Residue changes in a minibinder against a tetratricopeptide repeat-containing protein

The target is a tetratricopeptide repeat-containing protein from Paracoccaceae; the sequence shown may be one domain of it.

Target: MELDETVAERIDFLAEEGNALLDGQGDWRGAIEVWKKALGMLPAPDTQWSQAVWLYASIGSAWLEGGDRDNALQAFDNAYRSEDGHLNPFVLLNLGSLLRGRDDEAAVQLLLRAYMLEGGEIFADGNESDLKFLAEHVDLTRPVG
Starting binder, the first parent sequence: MSEKEKYKELMKSGFVKLHGVVVKIENGRLVITPIPDSSEPVPKEEASEILDAVVELYEESKK

Folding the sequences together gives this model.
């Protein structure tokens, strides 16, 4: 099923507005409101659309900026359940990171999937502790040369 | 045998390559080794089966 082109373009415009609010102004609340407005333009259920994984992941990132880990977890879980979200390394990384201390078994599984898709580089910018956590459960060796 | 089970067997008898890593069972343990030049994309359905296989082998190794 294909999304109407006009709706898709409006979602892209709202998505860019949300990025400017978060990255340009630090307005994580405003970014969430704009991204929720974009989600509201998707025919139900929103998780069937390829746009949903990106919008929910953006909302999750904004909740992290605001220090609300419970809402971040819910947003990343929605991203994970969205179209191809279970194969999205950024979603897997953040969901796994947030589950540490809540469900360590699930956290290991999600971080392992992220590592399988992107290797250690996805952990390098702020998720180094998640890589150390994963390495305590799985033998992660370095290539020679 | 399912695709997932085929990948589990490959990891036991040899190895499986996915994106930037190689996965195998070595001395009964799951071992994952980064590789420098992963240039071949894996179709998402195949990647999903490989990821599921890895997680199952990890869970089996913990028991």
């Amino acid at each position: 099923m294909e999304l109407d082109e006009t709706v898709a373009e409006r979602i892209d415009f709202l998505a860019e507005e949300g990025n400017a609010l978060l990255d340009g102004q630090g307005d994580w609340r405003g970014a969430i409101e704009v991204w929720k407005k974009a989600l509201g333009m998707l025919p139900a259920p929103d998780t069937q659309w390829s746009q949903a994984v990106w919008l929910y992941a953006s909302i999750g990132s904004a909740w992290l900026e605001g220090g609300d880990r419970d809402n971040a977890l819910q947003a990343f879980d929605n991203a994970y359940r969205s179209e191809d979200g279970h194969l999205n390394p950024f979603v897997l990384l953040n969901l796994g990171s947030l589950l540490r201390g809540r469900d360590d078994e699930a956290a290991v599984q999600l971080l392992l999937r992220a590592y399988m898709l992107e290797g250690g580089e996805i952990f390098a910018d702020g998720n180094e502790s998640d890589l150390k956590f994963l390495a305590e459960h799985v033998d992660l060796t370095r290539p020679v040369g | 045998m399912s695709e997932k089970e085929k990948y589990k067997e490959l990891m036991k008898s040899g190895f499986v390559k996915l994106h930037g890593v190689v996965v195998k069972i070595e001395n009964g343990r799951l071992v994952i080794t980064p590789i420098p030049d992963s240039s071949e994309p894996v179709p998402k359905e195949e990647a999903s089966e490989i990821l599921d296989a890895v997680v199952e082998l990890y869970e089996e190794s913990k028991k």

The structures and binding effects described here are all computed estimates, not measurements, and would need to be confirmed by experiment.

1. The first variant carries the replacement L51N, in the binder's second helix. There is reason to expect that L51N makes binding to the target weaker. In the parent sequence, L51 lies against R113, M116 and L117 on the target's helices. N51 keeps only the R113 contact, although the binder's S48 now reaches L87. The likely reason is polarity: an amide is a poorer partner for M116 and L117 than a greasy leucine. L51 stays.

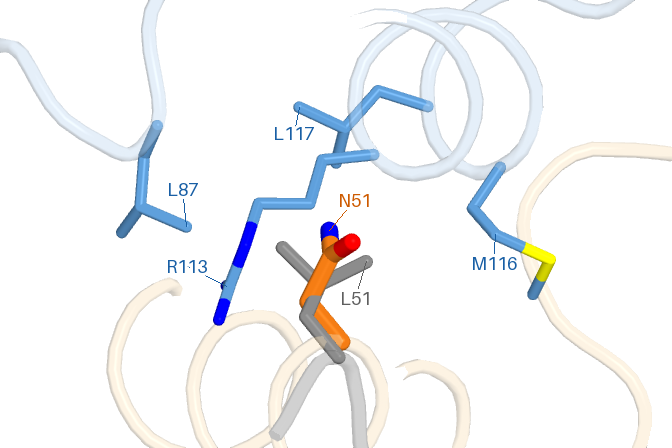
Close-up of L51N, with the old side chain in gray, the new one in orange and target residues L87, R113, M116 and L117 in blue. Here and below, any dashes link polar atoms that lie close in one sampled model; the text follows the consensus of the predictions, so the two can differ.

2. The next replacement is H19Y, in the binder's first strand. Regarding the target, the H19Y variant is predicted to be a better binder than the parent sequence. H19 touches only L117. Y19 touches L117, E118 and G119, and its backbone hydrogen-bonds with the backbone of M116. Elsewhere, K4 gains W54, while I32 loses Y115 and L140 and V23 loses M116. A plausible reason is size, since the larger aromatic ring can cover more of the target. Y19 is carried forward into the new parent sequence.

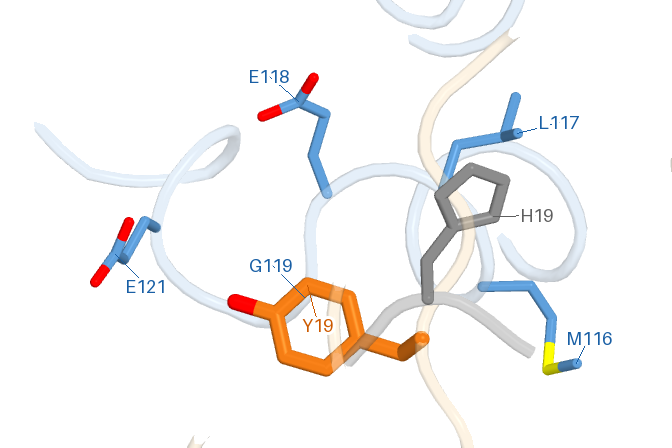
Close-up of H19Y, with target residues M116, L117, E118, G119 and E121.

3. K4R swaps one positive side chain for another in the binder's first helix. Per the model, binding after K4R, relative to the parent sequence, moves neither up nor down. K4 touches W54 and hydrogen-bonds to S58. R4 does more: it hydrogen-bonds to N19 and S58, forms a salt bridge with D23 and touches W35, S58 and F90. In exchange, the binder's Y7 loses its hydrogen bond to the backbone of L87 and its contact with N88. Those losses may offset the gains, but the contacts alone do not settle it. K4 is kept.

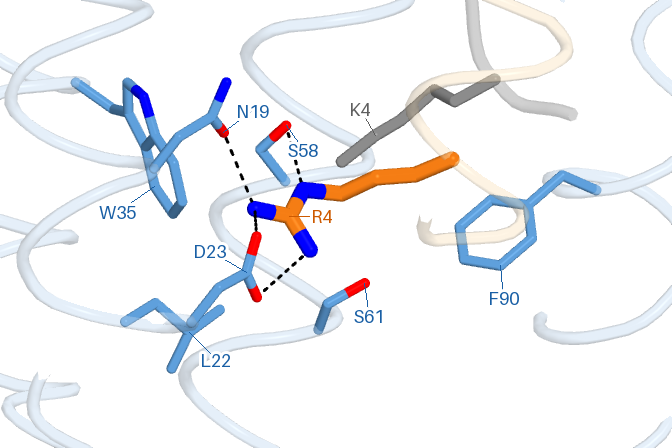
Close-up of K4R, with the old binder laid onto the new pose and target residues N19, L22, D23, W35, S58, S61 and F90.

4. Two replacements come together here: Y19M in the first strand and P36L in a binder loop. There is reason to expect that the pair makes binding to the target much weaker. In the parent sequence, Y19 covers L117, E118 and G119, and P36 rests on P143 in a target loop. The variant's placement on the target is too uncertain for its new contacts to be read. Methionine lacks tyrosine's aromatic ring, which may matter, but the result cannot be pinned on either replacement. Both are dropped.

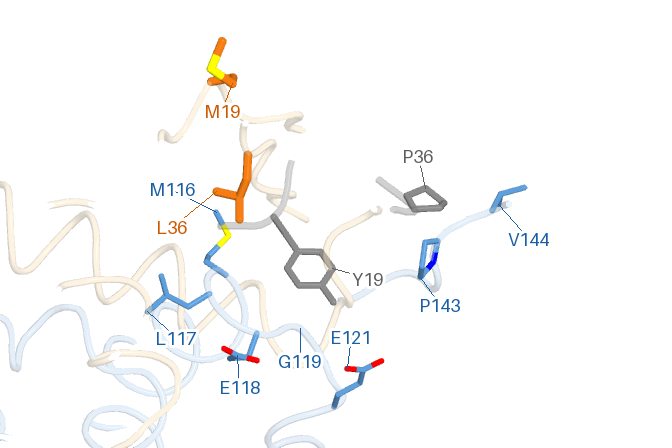
Close-up of Y19M and P36L, with the variant laid onto the earlier design's pose and target residues M116, L117, E118, G119, E121, P143 and V144.

5. K4V and K8Q both remove a positive charge from the first helix. Regarding the target, the K4V, K8Q variant is predicted to be about as good a binder as the parent sequence. K4 touches W54 and hydrogen-bonds to S58; V4 gives up that hydrogen bond but touches W54 and F90. At position 8, lysine and glutamine both lie against W54. One reading is that greasy contact with the aromatic residues makes up for the lost polar one. The parent sequence does not change.

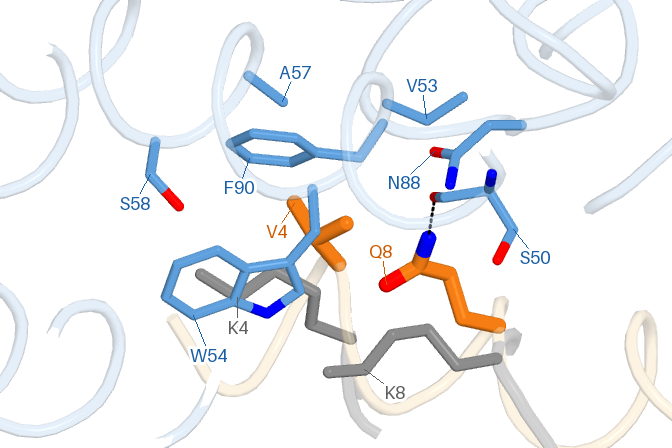
Close-up of K4V and K8Q, with target residues S50, V53, W54, A57, S58, N88 and F90.

6. L18S places a small polar residue in the first strand, next to Y19. Per the model, binding after L18S, relative to the parent sequence, moves downward. L18 sits against M116 and L117, whereas S18 holds no lasting contact with the target. Some contacts appear elsewhere, with V23 reaching M116 and I32 reaching Y115 and L140, but K4 loses W54 and Y7 loses its hydrogen bond to the backbone of L87. Serine is probably too short and too polar to replace leucine beside these greasy residues. L18 is retained.

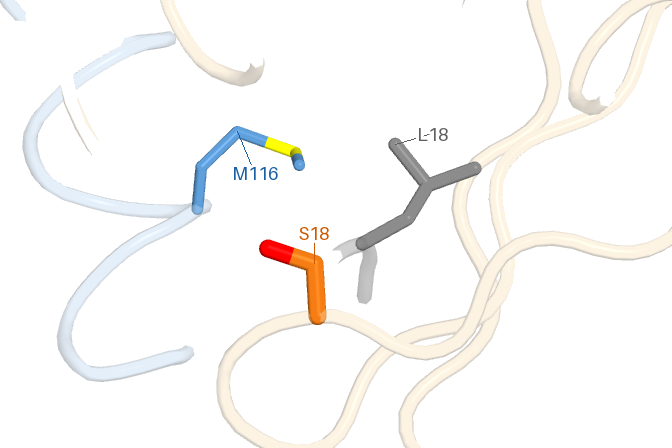
Close-up of L18S, with the old binder laid onto the new pose and target residue M116.

7. L18I and P34L arrive together, one in the first strand and one in the third. There is reason to expect that the pair makes binding to the target much stronger. The contacts do not show why. I18 touches L117 but no longer M116, and L34 touches Y115 just as P34 did. I32 gains L140 but loses V138, V21 loses M116, and V54 loses L112. Both new residues are greasy, which at least suits the surface they face, but the gain cannot be divided between them. I18 and L34 join Y19 in the new parent sequence.

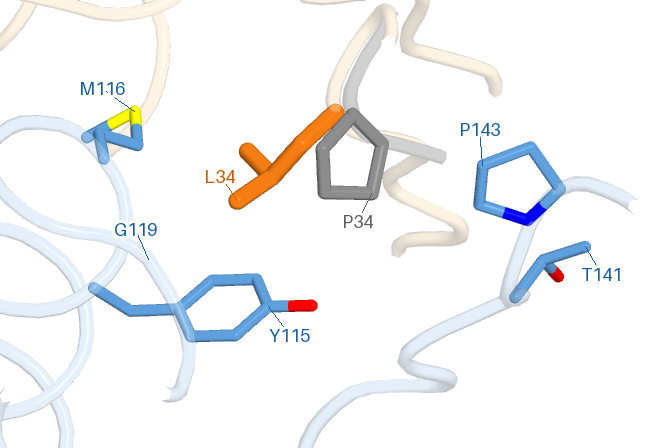
Close-up of P34L, with target residues Y115, M116, G119, T141 and P143.

8. K4E and K8L return to the first helix, one reversing a charge and the other removing one. Regarding the target, the K4E, K8L variant is predicted to be about as good a binder as the parent sequence. K4 now touches S58 and F90, and K8 touches W54. After the change, E4 only grazes W54, and L8 has no lasting contact. This suggests that the two lysine contacts contribute little to binding, though opposing effects within the pair could also cancel. Neither replacement is adopted.

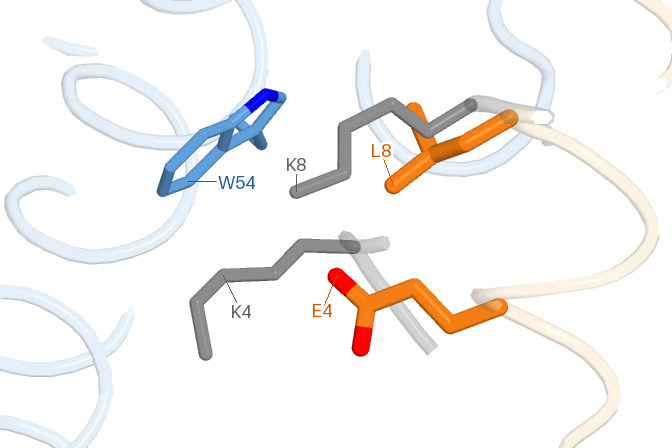
Close-up of K4E and K8L, with the old binder laid onto the new pose and target residue W54.

9. K4F puts an aromatic ring in the first helix, and L51K puts a positive charge in the second. Per the model, binding after K4F and L51K, relative to the parent sequence, moves sharply downward. K4 touches S58 and F90; L51 touches R113, M116 and L117. The variant's pose is not predicted reliably, so no new contacts can be described. A lysine at 51 would bring positive charge close to R113, a possible cause, but K4F has not been tested alone. Both positions keep their parent residues.

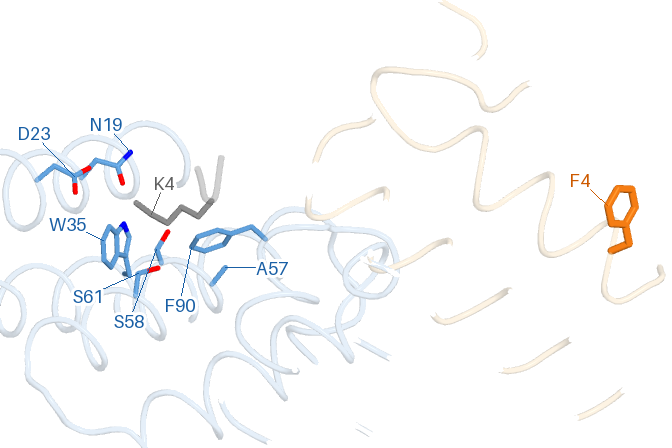
Close-up of K4F, with the variant laid onto the earlier design's pose and target residues N19, D23, W35, A57, S58, S61 and F90.

10. I18L and Y19L give the first strand two neighboring leucines. There is reason to expect that this pair makes binding to the target weaker. L18 touches M116 as well as L117, and L19 keeps the backbone hydrogen bond with M116 while touching M116, L117 and E118. Only the Y19 contact with G119 is lost, while I32 gains V138 and Y58 gains H137. A count of neighbors therefore does not explain the drop. Loss of the tyrosine ring is one possibility, but the pair leaves it open. I18 and Y19 remain.

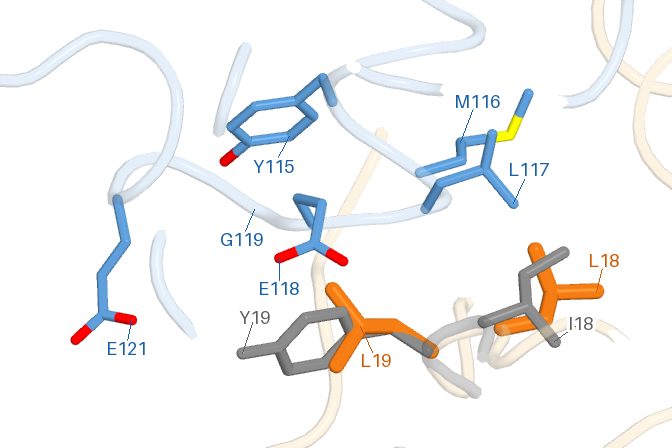
Close-up of Y19L and I18L, with target residues Y115, M116, L117, E118, G119 and E121.

11. K44A trims a long charged side chain in the second helix down to a methyl group. Regarding the target, the K44A variant is predicted to be about as good a binder as the parent sequence. K44 touches D84 and L87 in a target loop and forms a salt bridge with D84. A44 only skims L87, and T33 also loses its contact with P143. The salt bridge apparently adds little overall, perhaps because charged groups already interact well with water. K44 stays in the parent sequence.

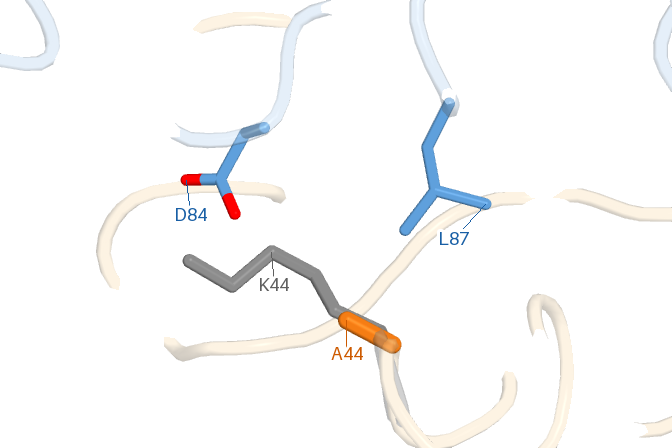
Close-up of K44A, with target residues D84 and L87.

12. E5F exchanges a negative charge for an aromatic ring in the first helix. Per the model, binding after E5F, relative to the parent sequence, moves neither up nor down. E5 hydrogen-bonds to N19 on a target helix. F5 loses that bond but lies against both N19 and W54. A polar interaction is traded for a greasy, aromatic one, and the two may roughly balance. E5 is kept.

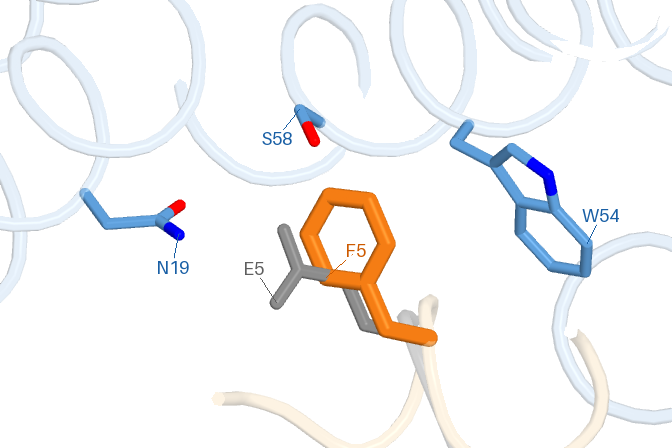
Close-up of E5F, with target residues N19, W54 and S58.

13. K44D revisits position 44 and reverses its charge. There is reason to expect that K44D makes binding to the target much weaker. K44 pairs with D84 and touches L87. D44 still touches L87, but its negative charge now sits near the negative charge of D84. Y58 gains a contact with H137, which evidently does not compensate. Repulsion is the likely reason: K44A removes the attraction at little predicted cost, whereas K44D puts like charges together. K44 stays.

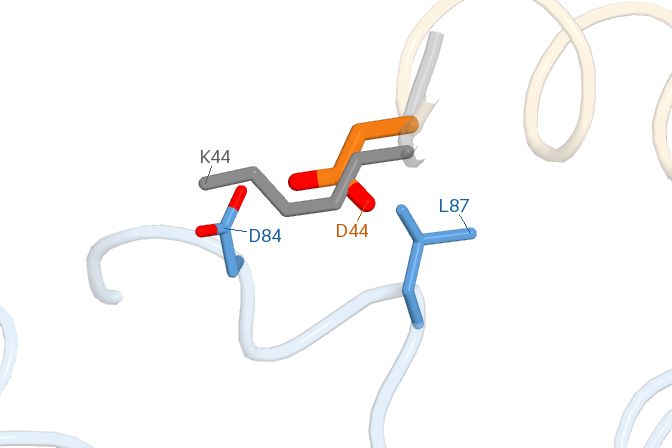
Close-up of K44D, with target residues D84 and L87.

14. K8Y and V55W add an aromatic residue to each binder helix. Regarding the target, the K8Y, V55W variant is predicted to be about as good a binder as the parent sequence. Y8 touches W54, as K8 did. V55 touches Q109 and R113, while the larger W55 touches E105, V108 and Q109. Around it, Y58 loses its hydrogen bond to E105 and its contact with Q109, and E59 loses its hydrogen bond to Q109. The bulky tryptophan may gain contacts at its neighbors' expense. Neither replacement is adopted.

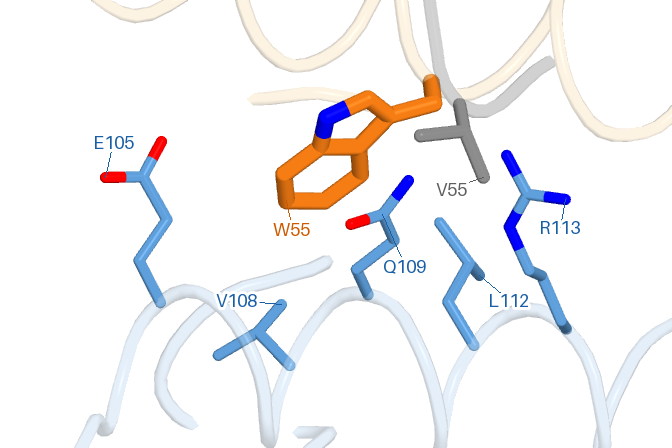
Close-up of V55W, with target residues E105, V108, Q109, L112 and R113.

15. I32K and L34Y both alter the third strand. Per the model, binding after I32K and L34Y, relative to the parent sequence, moves sharply downward. I32 touches M116 and L140, and its backbone hydrogen-bonds with the backbones of D139 and T141; L34 touches Y115. The variant is not placed dependably enough to show what replaces these contacts. A charged lysine is a poor match for M116 and L140, a plausible cause, but L34Y may share the blame. I32 and L34 remain.

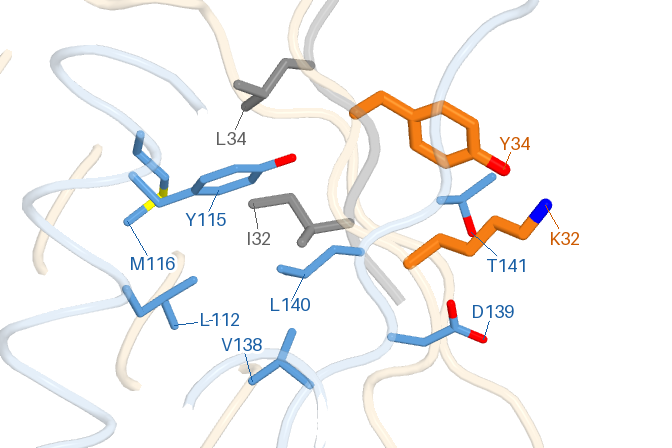
Close-up of I32K and L34Y, with the variant laid onto the earlier design's pose and target residues L112, Y115, M116, V138, D139, L140 and T141.

16. K17V replaces a charged residue with a greasy one near the start of the first strand. There is reason to expect that K17V makes binding to the target neither stronger nor weaker. Both K17 and V17 come only marginally close to L117. V21 gains a contact with M116, but without a visible benefit. With so little contact before or after, the side chain's character probably matters little here. K17 is kept.

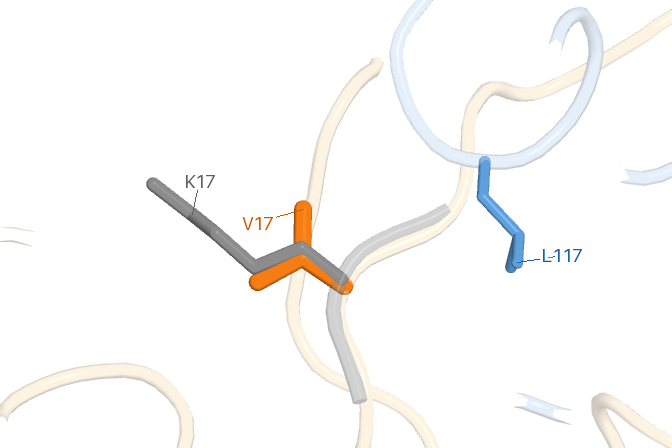
Close-up of K17V, with target residue L117.

17. Y7A removes an aromatic ring from the first helix. Regarding the target, the Y7A variant is predicted to be about as good a binder as the parent sequence. Y7 touches P89 and E118 on the target's helices, and A7, being much smaller, makes no lasting contact. Losing these contacts has no clear predicted cost, so the ring probably contributes little here, unlike the larger first-strand contacts. Y7 stays.

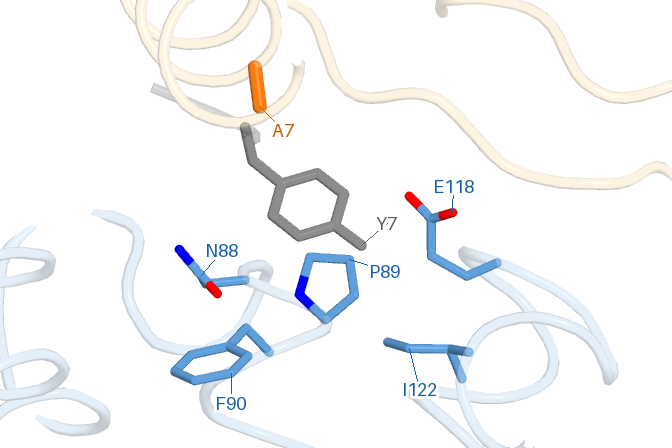
Close-up of Y7A, with target residues N88, P89, F90, E118 and I122.

18. K4R appears again, this time alongside I18 and L34. Per the model, binding after K4R, relative to the parent sequence, moves neither up nor down. K4 touches S58 and F90. R4 again hydrogen-bonds to N19 and S58, forms a salt bridge with D23 and touches W35, S58 and F90. Y7 also gains a contact with F90 and a hydrogen bond to E118, while K62 loses its contact with E105. So many added polar contacts with no predicted gain are not explained by the contacts themselves. K4 is retained.

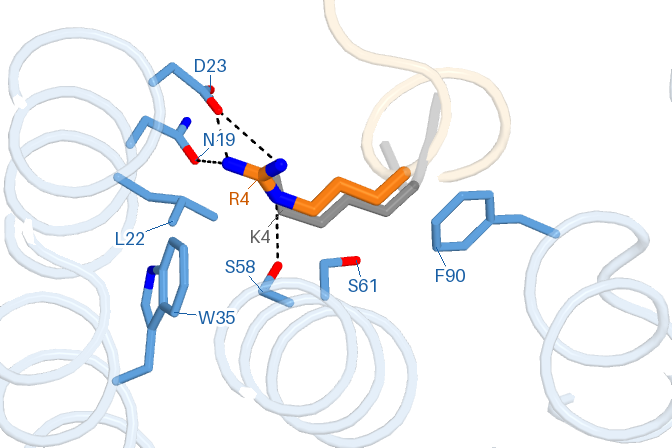
Close-up of K4R, with target residues N19, L22, D23, W35, S58, S61 and F90.

19. R29Y changes the third strand, and L51E puts a negative charge in the second helix. There is reason to expect that the pair makes binding to the target much weaker. The side chain of R29 hydrogen-bonds to the backbone of A135, and L51 touches R113, M116 and L117. The variant's own contacts cannot be read, because its pose is too uncertain. Glutamate could in principle attract R113, but its charge suits M116 and L117 poorly. R29Y may also contribute. Neither replacement is adopted.

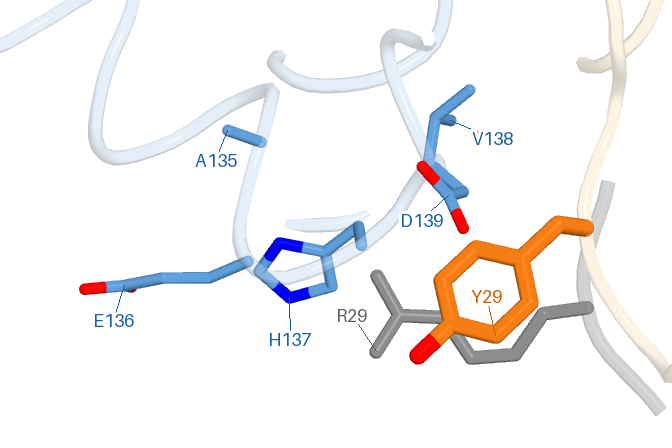
Close-up of R29Y, with the variant laid onto the earlier design's pose and target residues A135, E136, H137, V138 and D139.

The best design overall carries H19Y, L18I and P34L, and is predicted to bind far more strongly than the starting binder.

Final binder: MSEKEKYKELMKSGFVKIYGVVVKIENGRLVITLIPDSSEPVPKEEASEILDAVVELYEESKK

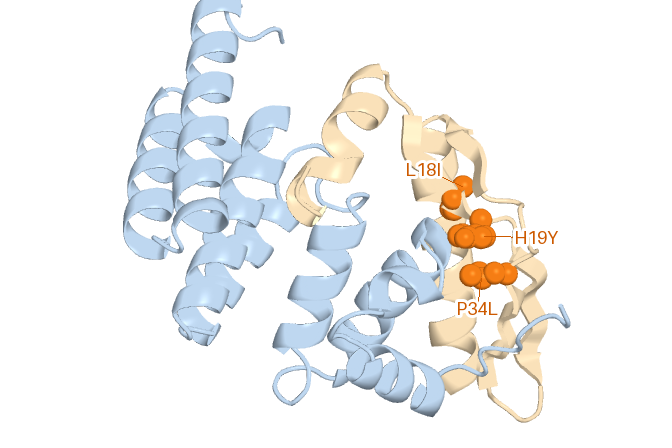
The whole final complex, with the target in pale blue, the binder in pale orange and the side chains that differ from the start as orange spheres.

The predictions favor a binder that covers the target's greasy patch around Y115, M116 and L117 and continues along the loop from V138 to T141. In the final design, binder residues I18, Y19, I32, L34, L51 and V54 carry much of this contact, and the backbones of Y19, L30 and I32 add hydrogen bonds to the target's backbone.

Position 51 favors a greasy side chain: asparagine alone is predicted to weaken binding, and lysine and glutamate each appear in pairs that do far worse. Position 18 also favors a greasy residue, since serine alone is worse. Isoleucine may suit it better than leucine, but that comparison always comes with another replacement. Position 19 favors tyrosine over histidine; methionine and leucine there appear only in weaker pairs. At position 34, leucine belongs to a much stronger pair and tyrosine to a much weaker one, so leucine is a reasonable but unproven choice. Isoleucine at 32 is worth keeping, with the same caution about lysine.

Charge matters most where it is wrong. Facing D84, position 44 accepts lysine or alanine, but aspartate is best avoided. The first helix is more forgiving: position 4 accepts arginine, position 5 phenylalanine and position 7 alanine without a clear predicted change, and several paired changes at 4 and 8 are also neutral. Phenylalanine at 4 remains uncertain, having been tried only beside L51K. Extra contacts at this edge are not a reliable route to stronger predicted binding; keeping the central patch greasy and well covered is the better guide.